Interviewer: The target is a YbgC/FadM family acyl-CoA thioesterase from Polyangiaceae, with this sequence: MAAPDQKQPPPAHLTSRMTLSVRFCETDLMGIVHHANYLTYFEAGRVDWLHRRGISYEKWVEMGIHLPVVEAKLRYRKAARFDETLVVETTCAEVSRVTVRFSYRIVRGADVICEGETLLACVGNELAPKRLPPEIAAVFRSPETV

The starting antibody Fv, numbered sequentially along its heavy (H:) and light (L:) chains, is: VH: QVQLQESGPGLVKPSETLSLTCTVSGFSIRDYLLHWVRQAPGKGLEWLGVINFKGETLYNTPFTSRLTISVDTSKNQFSLKLSSVTAADTAVYYCARQWLTAFDHWGQGTLVTVSS VL: EIVLTQSPDFQSVTPKEKVTITCRASQSVGVFLHWYQQKPDQSPKLLIKHASILQSGIPSRFSGSGSGTDFTLTINSLEAEDAATYYCQQFYSFLLTFGQGTKLEIK

Backbone model:
Amino acid sequence: MAAPDQKQPPPAHLTSRMTLSVRFCETDLMGIVHHANYLTYFEAGRVDWLHRRGISYEKWVEMGIHLPVVEAKLRYRKAARFDETLVVETTCAEVSRVTVRFSYRIVRGADVICEGETLLACVGNELAPKRLPPEIAAVFRSPETV
Amino acid sequence: QVQLQESGPGLVKPSETLSLTCTVSGFSIRDYLLHWVRQAPGKGLEWLGVINFKGETLYNTPFTSRLTISVDTSKNQFSLKLSSVTAADTAVYYCARQWLTAFDHWGQGTLVTVSS
Amino acid sequence: EIVLTQSPDFQSVTPKEKVTITCRASQSVGVFLHWYQQKPDQSPKLLIKHASILQSGIPSRFSGSGSGTDFTLTINSLEAEDAATYYCQQFYSFLLTFGQGTKLEIK
């Protein structure tokens, strides 16, 4: 019997990596990335994760499938500064019939800068709950192709 | 109407570069991954490589030194160049569109013969 | 590299028979296994995705099953137009591979 709340680590092929450079507009008067901008880095990583699997949000919207973020959690470990190179490691941690959970690690070399999660809910054009079609749900368990 | 169409020379001399273009219509290449697959006469399917709209690629291991795939989003085209060809490169070459994880549409294929 | 081995390589079949084609992967591919049909002088056509999901427009006599390493394509009541070569393809590894093919001919 599996214990409640026990999570299996996702297979390594469920992680994609995107490199970015911190832009000046993303920093505050202290010269560090404003805490809210890490959510935009998560989004960029998630979009890259999807693109590497041949997924376009625009096409899914045309099909009446929307994945708004309904919950986000972040933990800030170290500051990042203008013009630093960061890697966003995005992992699909969990997929259900109606939700997708992504986890994120943002690193600078060996340093972990920020960690977090986003929970996305599947909804239709009227923002009513919608089940993920099985073939779409399977994509969240697939490897990157590029 | 989703269509993919391969074009290019049907005859290439050994040691030269095989060059093909796939023209797509009925969809935006921003929304899909695009592949090249080949099939030697009487043989099975062999995956060559893939490209996305940003020009990022992955090539099958035997081809990494000879294969270049590129994309021109303004023309709805992507292309294949295979250098230093031999008779072993004689095949029907297909372009294909990846939707989610499967190749849901294929071009009709074009035979390229490598012969002196 | 993940090797896909199909069985049989060739089968001569009678219309209305049930036909079963197998594909075995050298390592687990989960459900990331697709089936294609290629008729003579035509390009491949997607039949089954993710082991068991029928592609839109494909007749219901086609079905797929399996997960991990062992997969089956079934044609429940063969029709003459089903004479073709059938390929499995794995999408678990980013280096995509195809099975060697199974050719069906009508007697």
């Amino acid at each position: 019997m599996a214990a409640p709340d026990q999570k299996q680590p996702p297979p390594a092929h469920l992680t994609s990596r995107m490199t970015l450079s911190v832009r000046f507009c993303e920093t505050d008067l202290m010269g560090i990335v404003h805490h809210a901008n890490y959510l935009t880095y998560f989004e960029a990583g998630r979009v890259d994760w999807l693109h590497r699997r041949g997924i376009s949000y625009e096409k899914w919207v045309e099909m009446g499938i929307h994945l708004p973020v309904v919950e986000a959690k972040l933990r800030y470990r170290k500051a990042a500064r203008f013009d630093e190179t960061l890697v966003v490691e995005t992992t699909c941690a969990e997929v259900s019939r109606v939700t997708v959970r992504f986890s994120y690690r943002i690193v600078r070399g060996a340093d972990v800068i920020c960690e977090g999660e986003t929970l996305l809910a599947c909804v239709g054009n009227e923002l009513a709950p919608k089940r993920l079609p099985p073939e779409i749900a399977a994509v969240f368990r697939s490897p990157e192709t590029v | 109407q989703v269509q993919l169409q391969e074009s290019g020379p049907g005859l290439v001399k050994p040691s030269e570069t095989l060059s093909l273009t796939c023209t797509v219509s009925g969809f935006s290449i921003r929304d899909y991954l695009l592949h090249w697959v080949r099939q030697a006469p009487g043989k099975g399917l062999e995956w060559l490589g893939v490209i996305n709209f940003k020009g990022e690629t992955l090539y099958n291991t035997p081809f990494t030194s000879r294969l270049t795939i590129s994309v021109d989003t303004s023309k709805n085209q992507f292309s294949l160049k295979l250098s230093s060809v031999t008779a072993a490169d004689t095949a029907v070459y297909y372009c294909a569109r990846q939707w989610l994880t499967a190749f849901d549409h294929w071009g009709q294929g074009t035979l390229v013969t490598v012969s002196s | 590299e993940i090797v896909l081995t199909q069985s049989p390589d060739f089968q001569s079949v009678t219309p209305k028979e049930k036909v079963t084609i197998t594909c075995r992967a050298s390592q687990s591919v989960g459900v990331f296994l697709h089936w294609y049909q290629q008729k003579p002088d035509q390009s491949p056509k997607l039949l089954i995705k993710h082991a068991s999901i029928l592609q839109s427009g494909i007749p219901s006599r086609f079905s797929g099953s399996g997960s991990g390493t062992d997969f089956t394509l079934t044609i429940n009541s063969l029709e003459a137009e089903d004479a073709a070569t059938y390929y499995c393809q794995q999408f678990y590894s980013f280096l995509l591979t195809f099975g060697q093919g199974t050719k069906l001919e009508i007697k």

Designer: Every structure and effect described here comes from a computed prediction of the interface, and none is measured.

Interviewer: The first step is F to Y at position H:53, where the phenylalanine rests against target H51. After this replacement, does binding go down?

Designer: Yes, predicted binding goes down, so the starting design remains the parent, the best so far, on which the next step builds. Tyrosine adds only a hydroxyl, but the variant cannot be placed reliably on the target, so no contacts explain the drop.

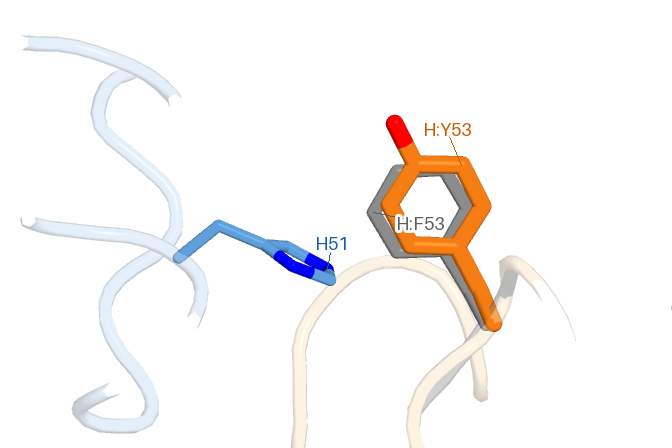
F to Y at H:53 beside target H51, with the old side chain gray, the new one orange and the target's residues blue. Only one of the repeated predictions is pictured each time, with dashes for its possible hydrogen bonds; only those that persist from model to model count as bonds in the text.

Interviewer: Next come L to K at H:100 and F to L at L:91. The leucine nestles among target W60, E135, I136 and V139, while the phenylalanine grazes P143 and T145. Any binding benefit?

Designer: None. The pair is a predicted liability and is dropped. No dependable complex emerges. Burying a charge among mostly hydrophobic neighbours may be costly, but the two effects cannot be separated.

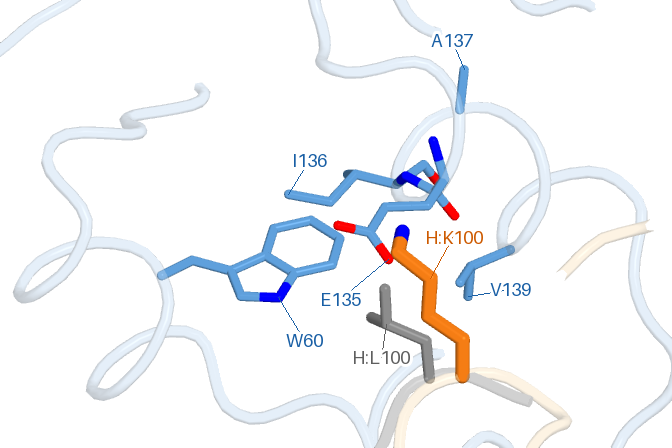
L to K at H:100, laid onto the parent's pose, with target W60, E135, I136 and V139.

Interviewer: H:L33 lies against target R53, G54, T145 and V146. If a variant with L to R there were made, would it lose grip?

Designer: Yes, its grip is expected to loosen, so leucine stays. The variant's placement is uncertain. Arginine may be too long for this spot, and its charge could repel target R53.

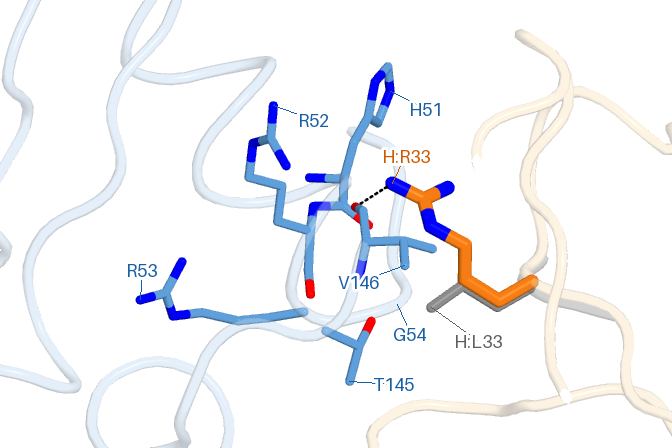
L to R at H:33, with target R53, G54, T145 and V146 among the surrounding residues.

Interviewer: L:S93 only brushes target P143. After S to A at that position, does binding fall?

Designer: No, it stays about level in the prediction, and the parent is kept. Alanine brushes the same proline, which suggests the serine hydroxyl contributes little.

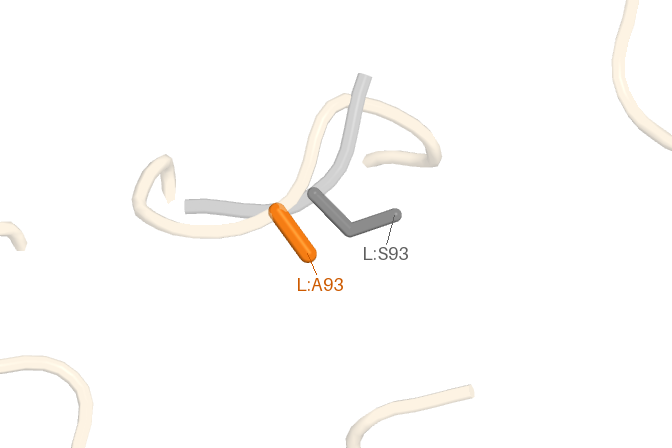
S to A at L:93, with no target residue near enough to be drawn.

Interviewer: L:G30 has no lasting contact with the target. Any benefit from G to D there?

Designer: Yes, a predicted benefit, and this variant becomes the parent. The aspartate forms a salt bridge with target R141. The gain probably comes from reaching a positive charge that glycine, with no side chain, leaves unpaired.

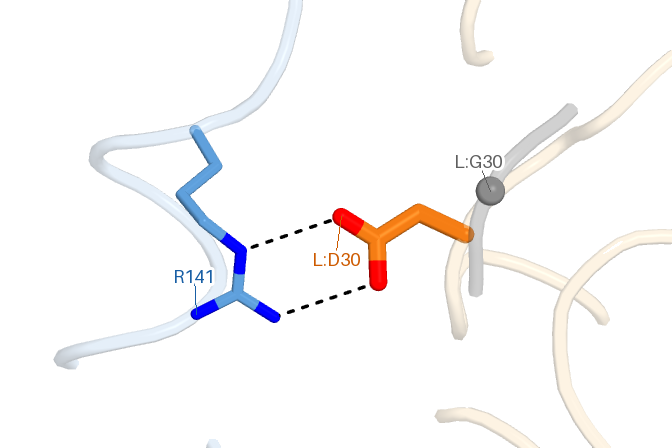
G to D at L:30, with target R141.

Interviewer: Back at L:93, serine still just skims target P143. Would a variant with S to I lose grip?

Designer: No, its modelled grip is about the same, so serine stays. Isoleucine reaches target H13, to no evident advantage. With alanine also neutral, this looks like a tolerant position at the rim of the interface.

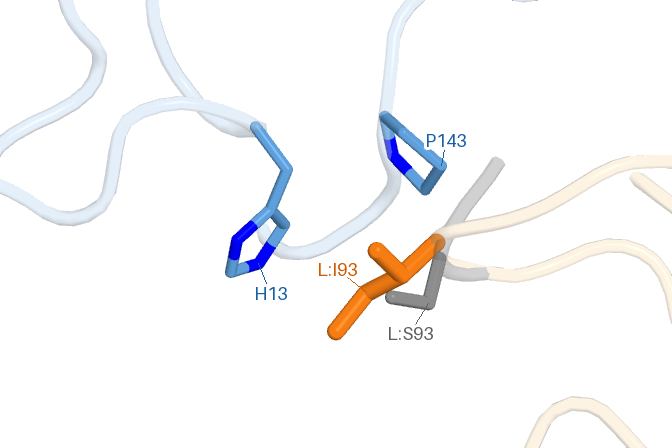
S to I at L:93, with target H13 and P143.

Interviewer: H:D31 touches and hydrogen-bonds to target S56, but sits near the like charge of E58. After D to L at H:31, does binding drop?

Designer: Yes, it is predicted to drop, and aspartate is retained. Leucine leans on target E58, the bond to S56 disappears, and H:L33 loses target R53. The lost contacts may be worth more than the relief from repulsion.

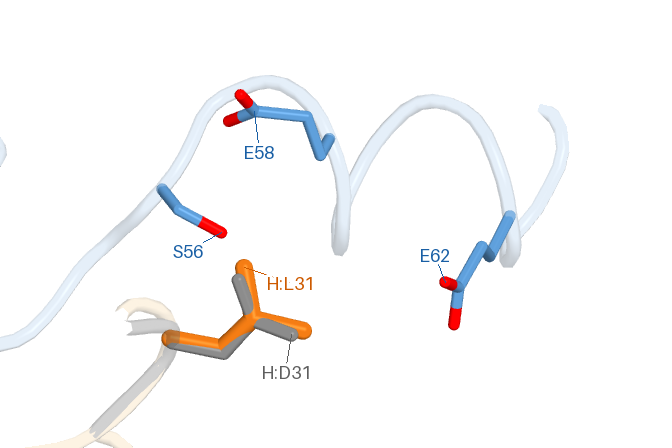
D to L at H:31, with target S56, E58 and E62.

Interviewer: Now F to Y at H:53 is made on the current parent, where the phenylalanine again meets target H51. Any binding benefit?

Designer: Yes, a large predicted benefit, and H:Y53 joins L:D30 in the parent. Tyrosine keeps the contact with target H51 while its neighbours shift. H:Y32 now touches and hydrogen-bonds to target S56, and H:L33 trades target R53, G54 and V146 for H51.

The same replacement hurts in the starting design, which differs only in lacking L:D30. Perhaps that salt bridge steadies an arrangement that suits tyrosine, though the tyrosine's own contacts do not explain the reversal.

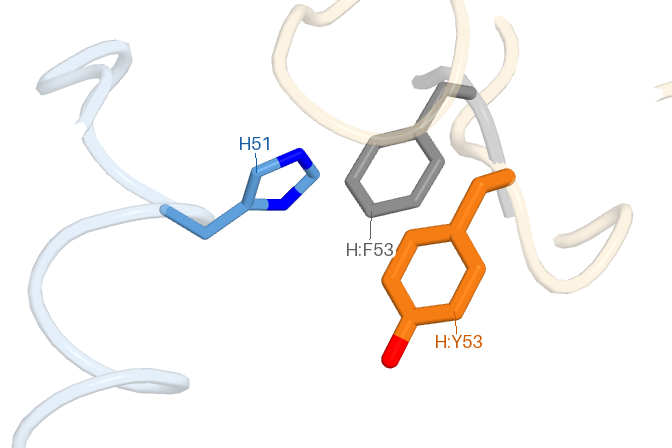
F to Y at H:53, with target H51.

Interviewer: H:T101 makes no consistent contact with the target. Would T to N there loosen the grip?

Designer: Yes, the computed grip loosens, so threonine stays. Asparagine hydrogen-bonds to target S142, H:D31 gains a salt bridge to target K59, and H:L33 regains target G54. However, H:Y32 loses target S56 and H:L33 loses target H51. The new bond apparently comes with a rearrangement that is unfavorable overall.

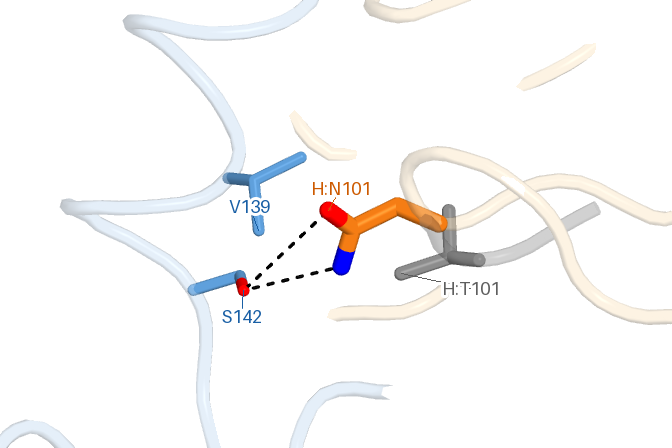
T to N at H:101, with target V139 and S142.

Interviewer: The next step pairs S to R at H:28 with D to W at H:104. The serine grazes target E58, and the aspartate forms a salt bridge with target K59. Does binding go down?

Designer: Yes, predicted binding falls sharply, and neither replacement is kept. There is no trustworthy bound structure. Exchanging a salt bridge for a bulky ring is a plausible cause, but the arginine could contribute too.

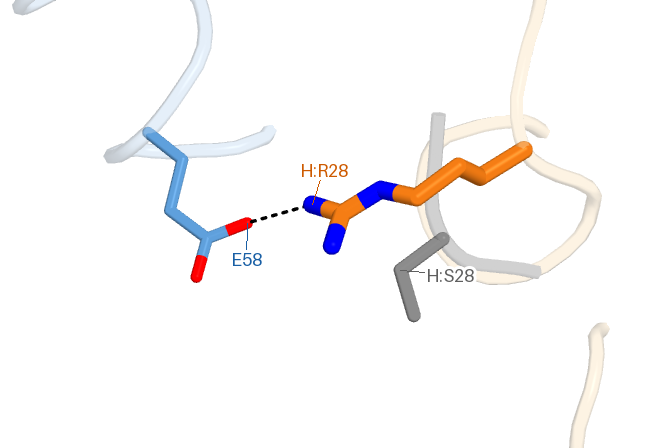
S to R at H:28, with target E58.

Interviewer: Take L to K at H:100 with H to F at L:50. The leucine contacts target E135 and V139, and its backbone hydrogen-bonds to that of G54. The histidine lies against target E135 and hydrogen-bonds to its backbone. Any benefit?

Designer: None. Together they are a severe predicted liability, and the parent stands. The variant finds no convincing position on the target. Lysine brings charge to a largely nonpolar patch, and phenylalanine cannot make histidine's side-chain hydrogen bond, so either or both could be responsible.

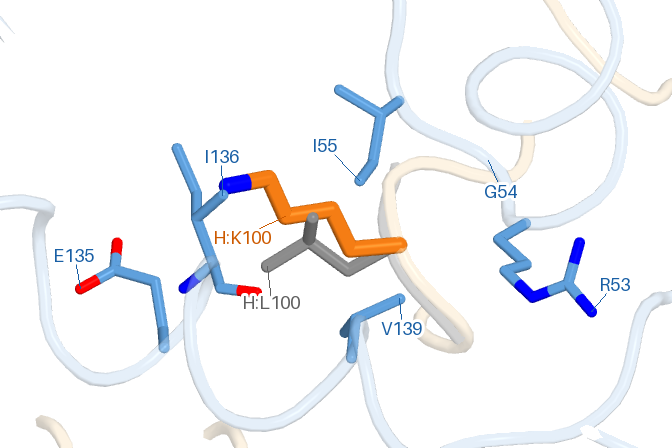
L to K at H:100, laid onto the parent's pose, with target G54, I55, E135, I136 and V139.

Interviewer: Consider L to H at H:58 with Q to D at H:98. The leucine skims target T145 and V146, and the glutamine hydrogen-bonds to T145. Would that variant lose grip?

Designer: Yes, a looser grip is predicted, so both are set aside. Histidine only grazes target T145, and aspartate has no stable target contact. H:D31 meets target K59 but nears the like charge of E62, H:Y32 loses target S56, and H:L33 shifts from target H51 to G54. The shorter aspartate may fail to reach T145, although its effect is not isolated.

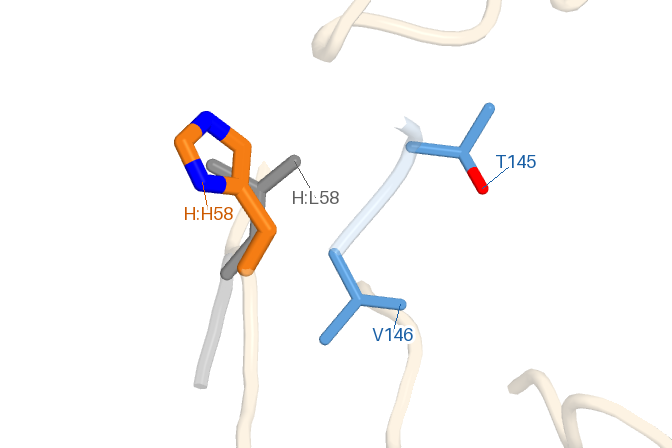
L to H at H:58, with target T145 and V146.

Interviewer: L:F94 has no regular partner on the target. After F to R there, does binding decline?

Designer: No, predicted binding holds roughly level, and the parent is unchanged. Arginine lies against target E144 and forms a salt bridge with it, while L:F32 picks up target R141 and L:Y92 target P143. Those gains may be offset as H:Y32 leaves target S56 and H:L33 leaves target H51.

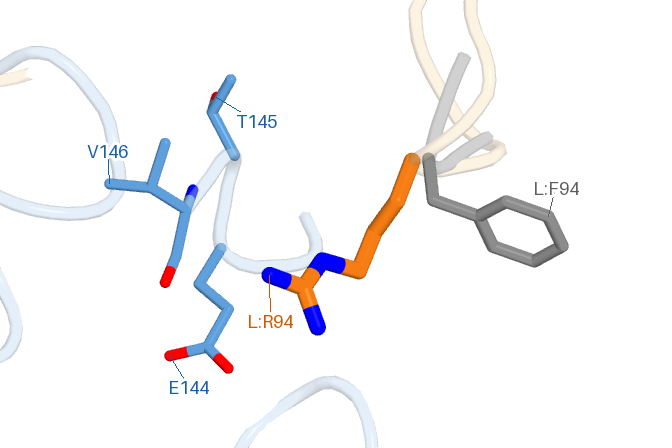
F to R at L:94, with target E144, T145 and V146.

Interviewer: H:D31 sits near target E58 and H:R97 near target K59, both pairings of like charges. Any benefit from D to Q at H:31 with R to A at H:97?

Designer: None. The pair is a major liability in the prediction and is discarded. With no reliable complex, the cause is unclear. An arginine at the base of the third heavy-chain binding loop often supports its shape, which might matter more than easing repulsion, but either replacement could be at fault.

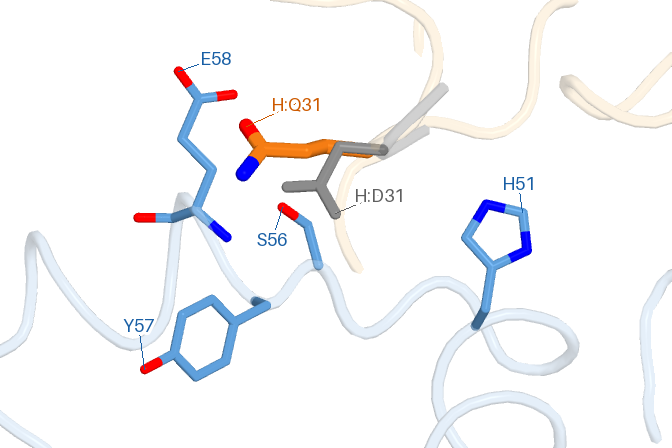
D to Q at H:31, laid onto the parent's pose, with target H51, S56, Y57 and E58.

Interviewer: L:H50 presses against target E135 and hydrogen-bonds to its backbone. With H to N there alone, would the antibody lose grip?

Designer: Yes, its grip is expected to loosen greatly, so histidine stays. The bound arrangement becomes uncertain. Asparagine can also donate a hydrogen bond, so histidine's reach and shape probably matter. Needing both a ring and a donor would also fit the earlier variant containing phenylalanine here.

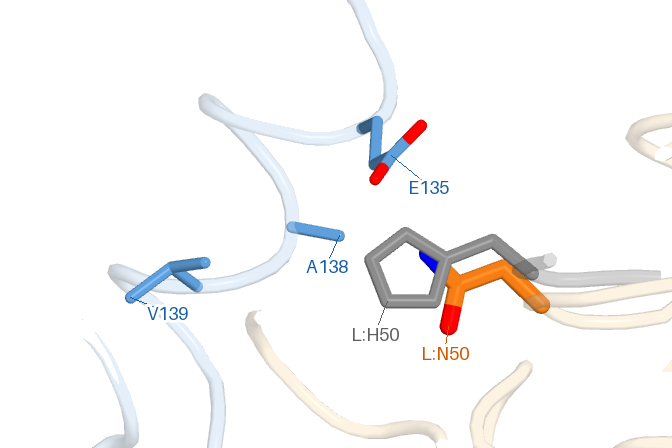
H to N at L:50, with target E135, A138 and V139.

Interviewer: Now F to S at L:91 comes with F to R at L:94. In the parent, L:F91 rests on target T145, while L:F94 has no persistent target contact. Does binding go down?

Designer: No, predicted binding goes up instead, and both replacements enter the parent. Serine makes no steady contact with the target. Arginine forms the salt bridge to target E144, lies along E144 and V146, and hydrogen-bonds to the V146 backbone. H:Q98 settles against target T145, H:L33 exchanges target H51 for G54 and V146, and H:Y32 loses target S56.

Since arginine alone is neutral, the smaller residue at L:91 may give it room to fit better. Serine is never tried alone, so it could also help independently.

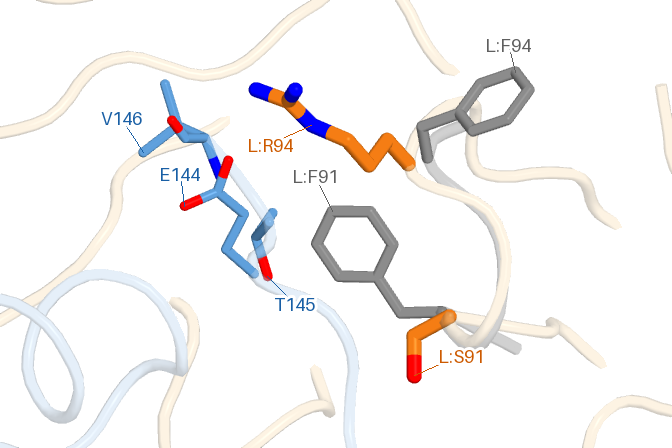
F to R at L:94 and F to S at L:91, with target E144, T145 and V146.

Interviewer: Which design ranks highest overall?

Designer: The one carrying H:Y53, L:D30, L:S91 and L:R94. It is predicted to bind far better than the start, with a confidently modelled interface. Its sequence is: VH: QVQLQESGPGLVKPSETLSLTCTVSGFSIRDYLLHWVRQAPGKGLEWLGVINYKGETLYNTPFTSRLTISVDTSKNQFSLKLSSVTAADTAVYYCARQWLTAFDHWGQGTLVTVSS VL: EIVLTQSPDFQSVTPKEKVTITCRASQSVDVFLHWYQQKPDQSPKLLIKHASILQSGIPSRFSGSGSGTDFTLTINSLEAEDAATYYCQQSYSRLLTFGQGTKLEIK

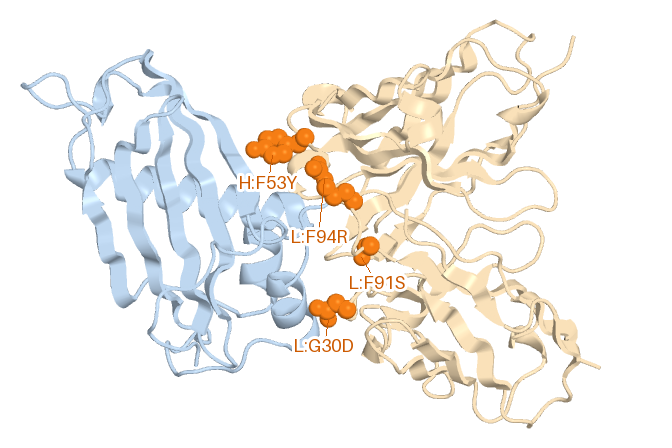
The whole final complex, with the target pale blue, the binder pale orange and side chains that differ from the start as orange spheres.

Interviewer: What does this target want from a binder?

Designer: The predictions favor hydrophobic side chains flanked by matched charges. H:L100 sits among target I55, I136 and V139, H:W99 against I55, K59 and M63, and H:L33 and H:V50 against T145 and V146. Around them, the favored design has an acid at L:30 for target R141 and arginine at L:94 for target E144, accompanied by a small residue at L:91. H:K54 and H:E56 pair with target D48 and R52, though neither is varied.

They also favor histidine at L:50 for the backbone of target E135, aspartate at H:31 for target S56, and tyrosine at H:53 for target H51 once L:D30 is present. L:93 tolerates both smaller and larger side chains.

They disfavor arginine at H:33 and asparagine at H:101. On the weaker evidence of paired replacements, they also argue against lysine at H:100 and against disturbing H:R97, H:Q98 or H:D104. An added contact or a removed repulsion does not by itself ensure better predicted binding, so each replacement needs judging alongside its neighbours.